Client: The target is a CdiI immunity protein domain-containing protein from an unclassified Amycolatopsis, possibly just one domain of it.

Target sequence: MPMSRHFEDFLTAYCAAEEDLTDTAKILRQHPDSELAQRVRAEIDTVISDRLLTLDDARRLMSRTFRTPAEAAEWLAARRVEWFGP

Starting nanobody, numbered sequentially along the chain: QVQLVESGGGLVQAGGSLRLSCAASESISSFDLVGWFRQAPGPEREFVATIFTSSGSKYYRNSVKGRFTISRDNAKNTVYLQMNNMKPEDTAVYYCAAVNVAASSSPGGYFYWGQGTQVTVSS

Here is the predicted structure of the unmutated complex.
Amino acid sequence: MPMSRHFEDFLTAYCAAEEDLTDTAKILRQHPDSELAQRVRAEIDTVISDRLLTLDDARRLMSRTFRTPAEAAEWLAARRVEWFGP
Amino acid sequence: QVQLVESGGGLVQAGGSLRLSCAASESISSFDLVGWFRQAPGPEREFVATIFTSSGSKYYRNSVKGRFTISRDNAKNTVYLQMNNMKPEDTAVYYCAAVNVAASSSPGGYFYWGQGTQVTVSS
């Protein structure tokens, strides 16, 4: 099952340019009840566990290169903790 | 109801310049993120440049760094994209977009997109 269009739009709009995603994390932490935060939180665990963020999608959506699918999933898992807590 | 209106698109020769404008119906400071995205022939819009309004940080797609500059004029509720040294690969419909996550009660109403403006770069 592919990532939703909303999740792809989130990756492109927020995650494509920042190296460390500091501004993105601030927005998500400041607005945990926002529709943006709730929808990203609802989908992100599936995206990580099912490896839905492929290497091609990471390049296409975010201009990011990973060496393996595990590295991409680990990167996203670290972002999940940073954005929403453990 | 938020409205975004792009202008300034058109035909330009490679190496030329264009400036796009995005006039917003609200203050730019009321959005968390305002930016430019583009869609060439293909399935997806891609990021071009954004401003995160709280920090003032500006971000650019790698292929446009040094050629494109995003800026804003808060008095005019307008965001600009100055595009210099343009290349045929910059040909696309350019969209202004804004995000207001503080509008928490408005399902589907926190991402706002303009109609788009065509930019064509000829060889």

Consultant: Every structure and binding effect discussed here is inferred by computation, not observed in an experiment.

Client: What does Phe52→Leu/Ser55→Trp do in the binder's CDR2?

Consultant: Predicted affinity decreases sharply. In the starting design, our template, Phe52 rests against target Tyr14, Glu18, Asp23 and Ile27, while Ser55 hydrogen-bonds to Asp23. The variant has no reliable placement, so I can only infer that shrinking the ring or crowding the serine's site disturbs that patch.

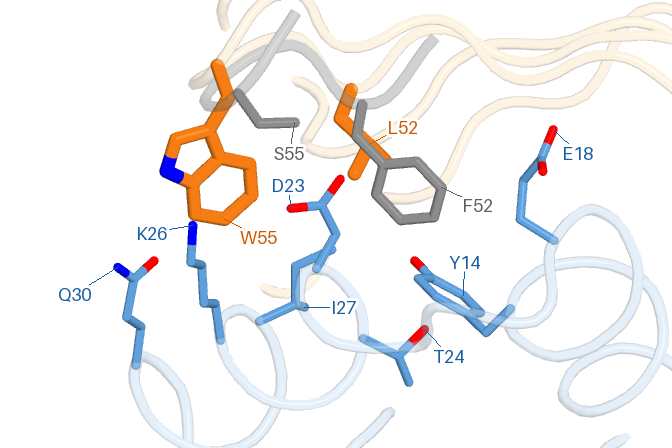
Phe52→Leu/Ser55→Trp near target Tyr14, Asp23 and Ile27, with old side chains gray, new ones orange and target residues blue. The close-ups each come from a single predicted structure, whose polar contacts are dashed; the discussion ignores those that don't recur across predictions.

Client: And Phe52→Thr/Ser57→Tyr?

Consultant: It underperforms badly in silico, with no trustworthy pose. Ser57 is another hydrogen-bond partner of target Asp23. Tyrosine may be too long for that role, and threonine offers much less packing surface than Phe52.

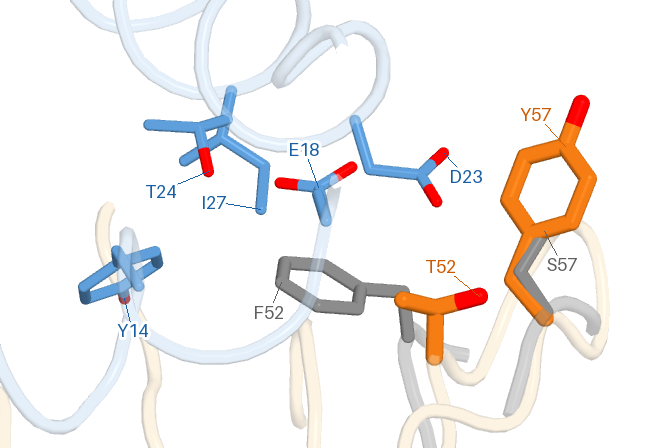
Phe52→Thr/Ser57→Tyr near target Tyr14, Asp23 and Ile27.

Client: What about Phe52→Asn/Val101→Tyr/Tyr110→Lys, which extends into CDR3?

Consultant: Predicted affinity decreases steeply, and the binding position is uncertain. The template's Val101 touches target Ile27, His31 and Leu36; its Tyr110 hydrogen-bonds to His6 and lies against Glu35 and Leu36. Trading two aromatic rings for polar side chains plausibly sacrifices hydrophobic contact.

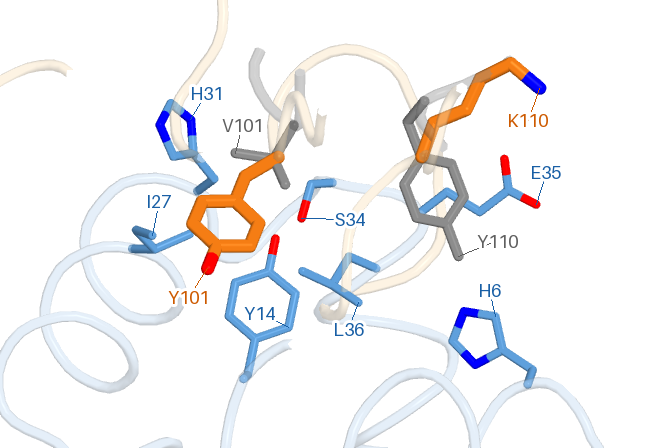
Val101→Tyr/Tyr110→Lys near target His6, Ile27, His31 and Leu36.

Client: How does Ser55→Thr/Ser104→Asp/Tyr110→Val fare?

Consultant: It underperforms by a wide margin in silico and finds no dependable pose. Threonine keeps a hydroxyl, and the binder's Ser104 only grazes target Ser34. I suspect valine is too short to replace Tyr110, though the added negative charge could also matter.

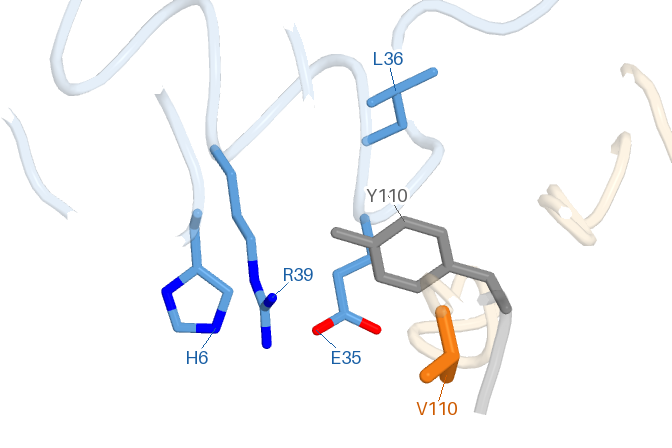
Tyr110→Val near target His6, Glu35, Leu36 and Arg39.

Client: And Ser55→Arg/Tyr59→Thr/Pro107→Lys/Tyr110→Phe?

Consultant: Predicted affinity decreases, again without a clear placement. Binder Tyr59 lies on target Ala17 and Glu18 and hydrogen-bonds to Asp23, so two of that aspartate's partners change together. Pro107 has no lasting contact, and phenylalanine keeps the ring at 110. None of the four can be judged separately.

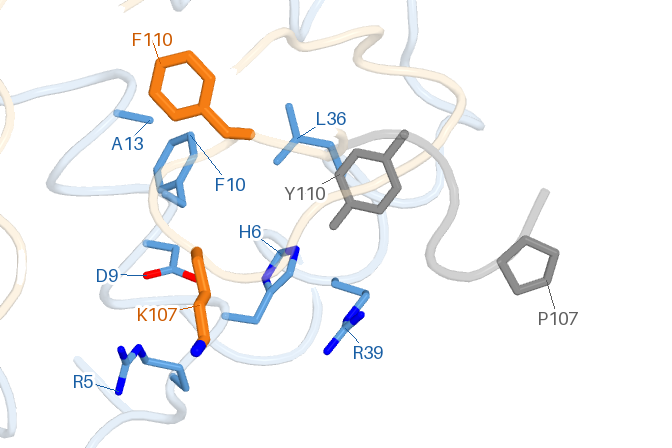
Pro107→Lys/Tyr110→Phe near target His6, Asp9, Leu36 and Arg39.

Client: What happens with Ser54→Glu/Val99→Pro/Tyr110→Phe?

Consultant: Predicted affinity increases greatly, and this becomes the template. Binder position 54, previously without a steady partner, forms a salt bridge with target Lys26. Pro99 keeps valine's contact with target Tyr14 and may stiffen CDR3. Phe110 gives up the hydrogen bond to target His6 but packs against His6, Leu36 and Arg39. The pose shifts, letting binder Asp32 hydrogen-bond to Tyr14. Credit belongs to the combination.

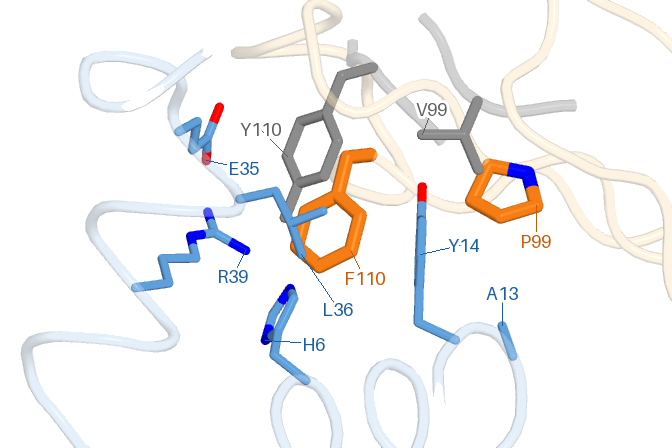
Val99→Pro/Tyr110→Phe near target His6, Tyr14, Leu36 and Arg39.

Client: How about Ser55→Arg/Ser57→Arg/Tyr59→Thr/Pro99→Leu?

Consultant: This variant heavily underperforms the new template in silico. Both arginines form salt bridges with target Asp23, and Arg57 also reaches Asp20. However, Thr59 loses tyrosine's hydrogen bond to Asp23, and although Leu99 still touches target Tyr14, binder Asp32 leaves it. Complementary charge apparently cannot make up for the lost fit.

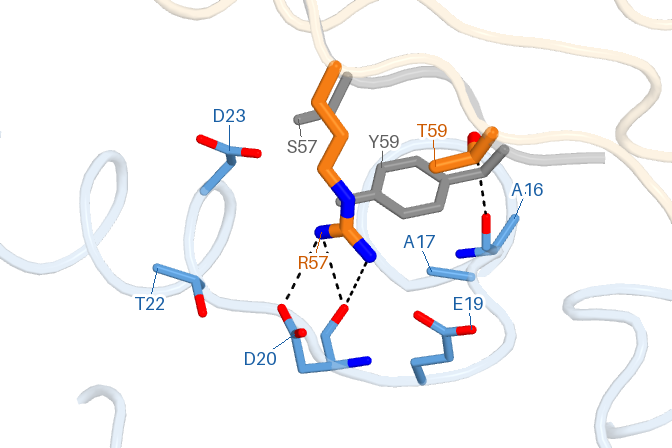
Ser57→Arg/Tyr59→Thr near target Ala17, Asp20 and Asp23.

Client: And Glu54→Ser/Ser55→Asp/Lys58→Thr/Val101→Pro?

Consultant: Predicted affinity decreases markedly, and the binder adopts a different pose. The salt bridge to target Lys26 disappears, and Asp55 loses serine's bond to target Asp23, which probably repels it. Pro101 abandons valine's hydrophobic patch and merely brushes target Glu35 and Arg39. Binder position 58 makes no regular contact either way.

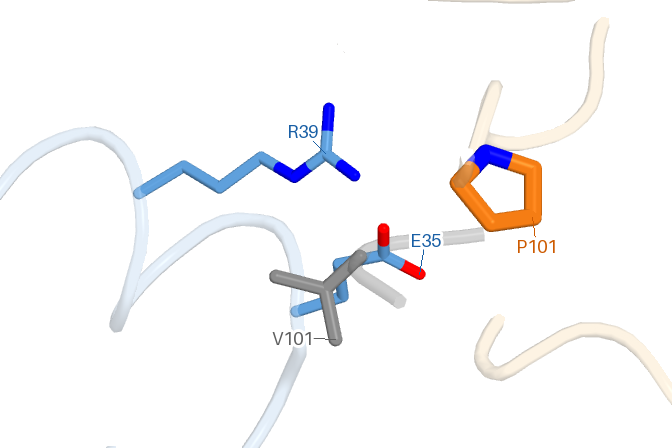
Val101→Pro near target Glu35 and Arg39.

Client: What does Thr53→Ile/Phe111→Leu give?

Consultant: It outperforms the template in silico and takes its place. In CDR3, Leu111 retains contact with target Asp9 and Ala13 and adds Thr12, suggesting that leucine fits this helix face better. Binder position 53 stays off the interface, though it could act indirectly. Binder Asn62 and Ser104 gain hydrogen bonds to target Glu18 and Arg39 respectively, while framework Glu44 loses its salt bridge to target Arg60.

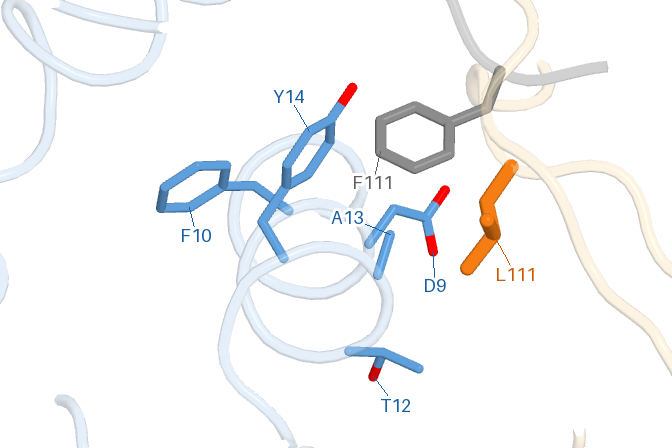
Phe111→Leu near target Asp9, Thr12 and Ala13.

Client: And Phe31→Leu/Ser57→Asn/Asn100→Asp/Ser105→Thr?

Consultant: Predicted affinity increases, so all four carry into the template. Asn57 keeps the hydrogen bond to target Asp23 and now packs against it too. Thr105 touches target Glu35 as serine does, while binder positions 31 and 100 have no steady partner. The contacts explain little beyond a possibly snugger fit at Asp23.

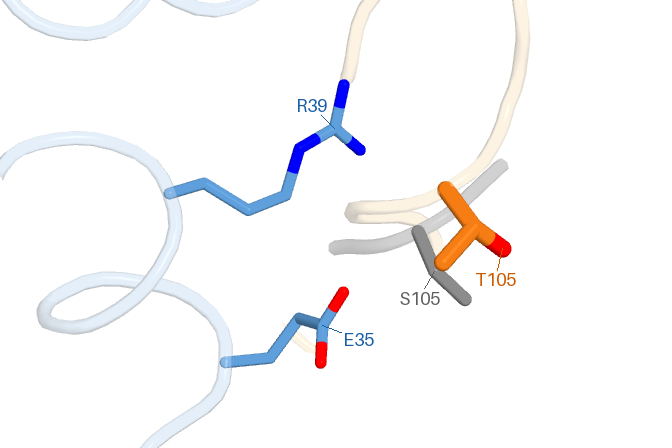
Ser105→Thr near target Glu35 and Arg39.

Client: What about Asp32→Phe/Leu33→Tyr in CDR1, together with Phe110→Met?

Consultant: There is a large decrease in predicted affinity. The template's Phe110 now nestles among target His6, Asp9, Phe10, Tyr14 and Leu36, whereas methionine only skims His6 in a shifted pose. Phe32 touches target Ile27 and His31 but cannot supply aspartate's hydrogen bond to Tyr14. Tyr33 preserves leucine's contacts, so the other two mutations look more responsible.

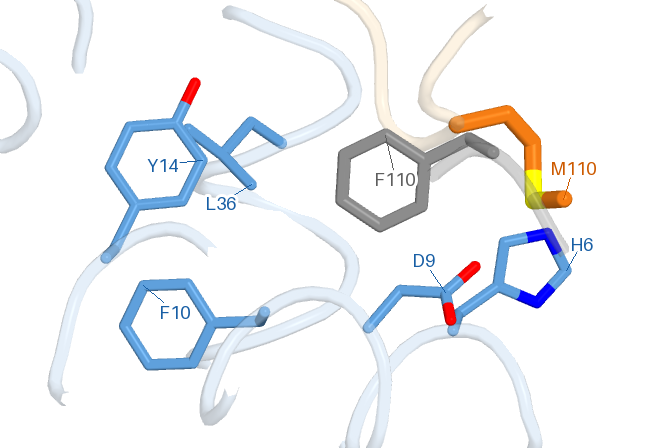
Phe110→Met near target His6, Phe10, Tyr14 and Leu36.

Client: How does Asn57→Glu/Tyr59→Ile do?

Consultant: In silico it underperforms severely. Both hydrogen bonds to target Asp23 vanish as the binder shifts, with Glu57 bonding to target His31 and Ile59 touching Ile27. Glutamate would be unwelcome beside an aspartate, and isoleucine has no side-chain donor to offer it.

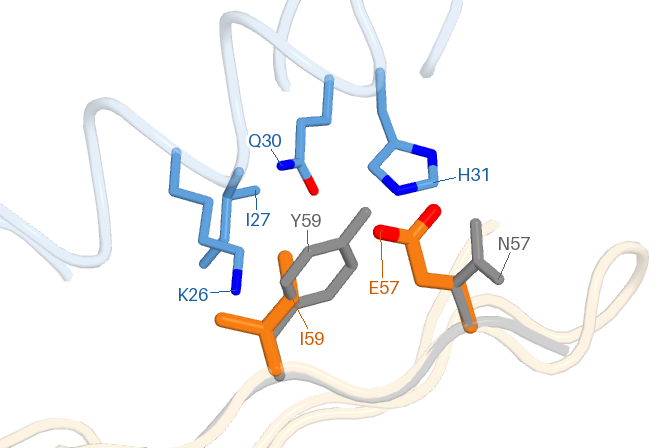
Asn57→Glu/Tyr59→Ile near target Ile27 and His31.

Client: And Lys58→Arg/Pro99→Ile/Gly109→Glu/Phe110→Leu?

Consultant: Predicted affinity decreases substantially. Leu110 still reaches target His6, Phe10 and Leu36 but misses Asp9 and Tyr14, and Ile99 loses proline's contact with target Ala13. Neither Arg58 nor Glu109 finds a partner. The pose shifts and binder Asp32 lets go of Tyr14, suggesting that hydrophobicity alone is insufficient at 99 and 110 without the matching shape.

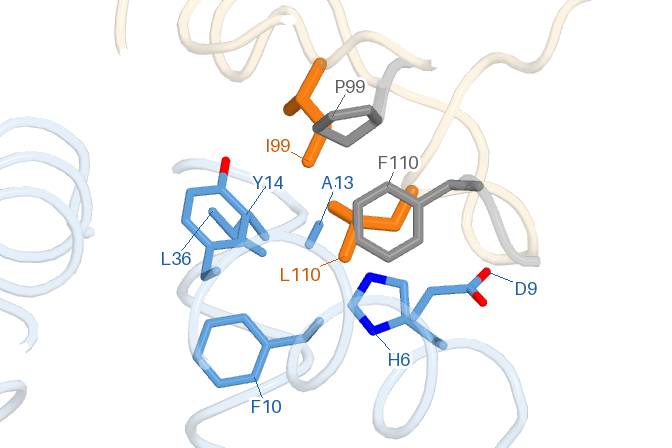
Pro99→Ile/Phe110→Leu near target Phe10, Ala13, Tyr14 and Leu36.

Client: What comes of Tyr59→Lys/Thr105→Met/Leu111→Ile?

Consultant: The variant underperforms considerably in silico. Lys59 touches target Ala17 but, despite its charge, does not pair with Asp23. Met105 leaves target Glu35. Ile111 loses leucine's packing and its backbone hydrogen bond to target Asp9, perhaps because branching next to the backbone fits poorly there.

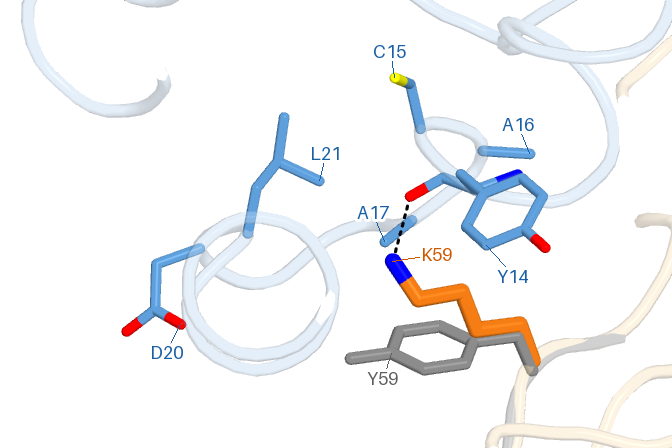
Tyr59→Lys near target Ala16, Ala17 and Asp20.

Client: And Ser30→Asn/Ser55→Thr?

Consultant: Predicted affinity is essentially unchanged, and the template stays. Thr55 preserves the hydrogen bond to target Asp23 and adds some packing, while binder position 30 remains out of contact. Either small hydroxyl side chain seems acceptable at 55, which hints that the earlier threonine variant suffers from its other mutations.

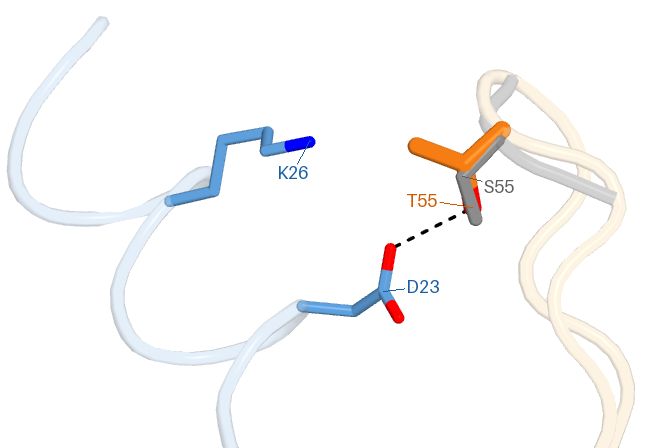
Ser55→Thr near target Asp23 and Lys26.

Client: How about Leu33→Val/Phe52→Leu/Pro99→Leu?

Consultant: Predicted affinity decreases drastically, and no pose is convincing. The template's Leu33 and Pro99 both cover target Ala13 and Tyr14, while its Phe52 covers Asp23 and Ile27. All the replacements are hydrophobic, so altered size or loop shape is the likelier cause.

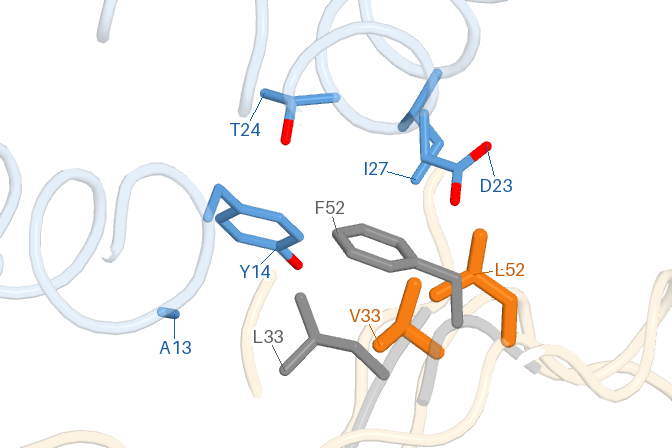
Leu33→Val/Phe52→Leu near target Ala13, Tyr14, Asp23 and Ile27.

Client: What does Asn57→Arg/Tyr59→Ser/Gly109→His do?

Consultant: It strongly underperforms in silico. Arg57 forms salt bridges with target Glu18 and Asp23, but Ser59 appears too short to reach Asp23, and His109 has no stable contact. The binder shifts and its Asp32 separates from target Tyr14. Once more, new salt bridges fail to rescue a variant lacking Tyr59.

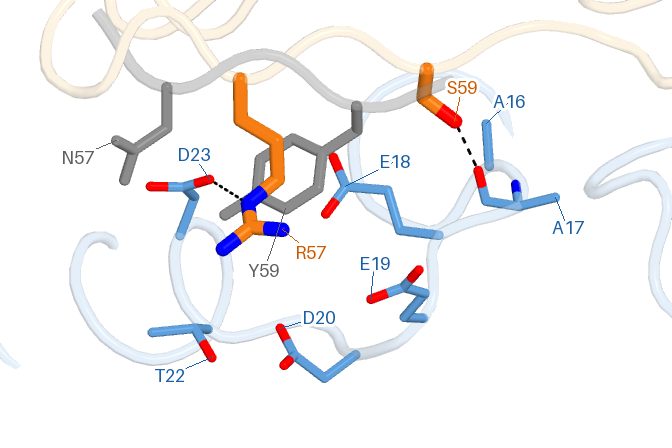
Asn57→Arg/Tyr59→Ser near target Ala17, Glu18 and Asp23.

Client: And Pro99→Val/Thr105→Ser/Phe110→Tyr/Leu111→Phe?

Consultant: These reversions to starting residues bring a steep decrease in predicted affinity. Tyr110 regains its hydrogen bond to target His6 but loses Asp9, Phe10 and Tyr14. Val99 drops target Ala13, Phe111 drops Thr12, and Ser105 scarcely reaches Glu35. The pose shifts, breaking binder Asp32's bond to Tyr14. This supports the template's CDR3 residues as a group.

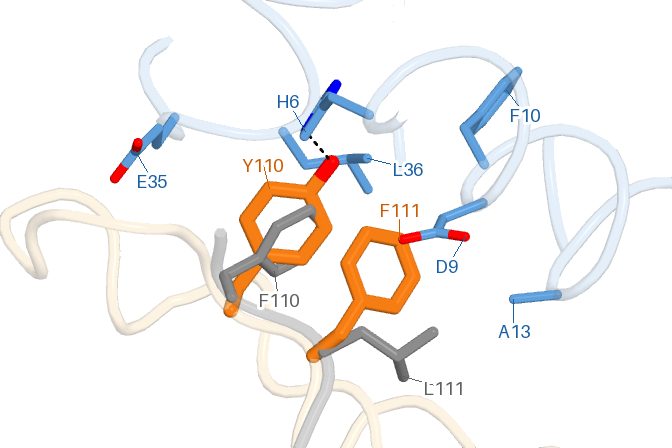
Phe110→Tyr/Leu111→Phe near target His6, Asp9, Phe10 and Ala13.

Client: Which design is best overall?

Consultant: The template carrying Phe31→Leu/Thr53→Ile/Ser54→Glu/Ser57→Asn/Val99→Pro/Asn100→Asp/Ser105→Thr/Tyr110→Phe/Phe111→Leu. It far outperforms the starting design in silico, with a confidently modelled interface.

Its sequence: QVQLVESGGGLVQAGGSLRLSCAASESISSLDLVGWFRQAPGPEREFVATIFIESGNKYYRNSVKGRFTISRDNAKNTVYLQMNNMKPEDTAVYYCAAPDVAASTSPGGFLYWGQGTQVTVSS

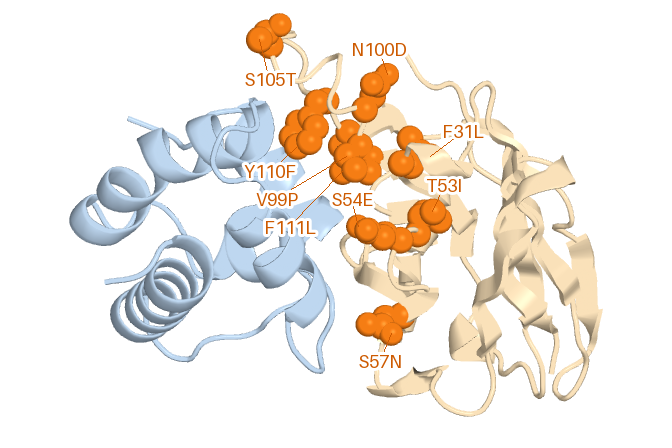
The final complex, with the target pale blue, the binder pale orange and side chains differing from the start as orange spheres.

Client: So what does this target want from a binder?

Consultant: The predictions favor close-fitting nonpolar side chains along the target helix from His6 to Tyr14. The binder supplies phenylalanine at 110, which also reaches target Leu36, leucine at 33 and 111, and proline at 99, with Asp32 hydrogen-bonding to target Tyr14.

Around target Asp23, they favor neutral hydrogen-bond donors on the binder: serine or threonine at 55, asparagine or serine at 57, and tyrosine at 59, with Phe52 covering the nearby target Ile27. The framework helps too, placing Phe37 and Trp113 on target Thr12, Phe47 on Ala16 and Ala17, Asn62 on Glu18 and Lys65 on Glu19. Glu54's salt bridge does not persist in the final model, so it looks less central.

The predictions argue against replacing binder Phe52 or Tyr59, putting charged or bulky residues at 55 and 57, or using a nonaromatic residue at 110. Since every variant combines mutations, these preferences are inferred from patterns, with no single mutation isolated.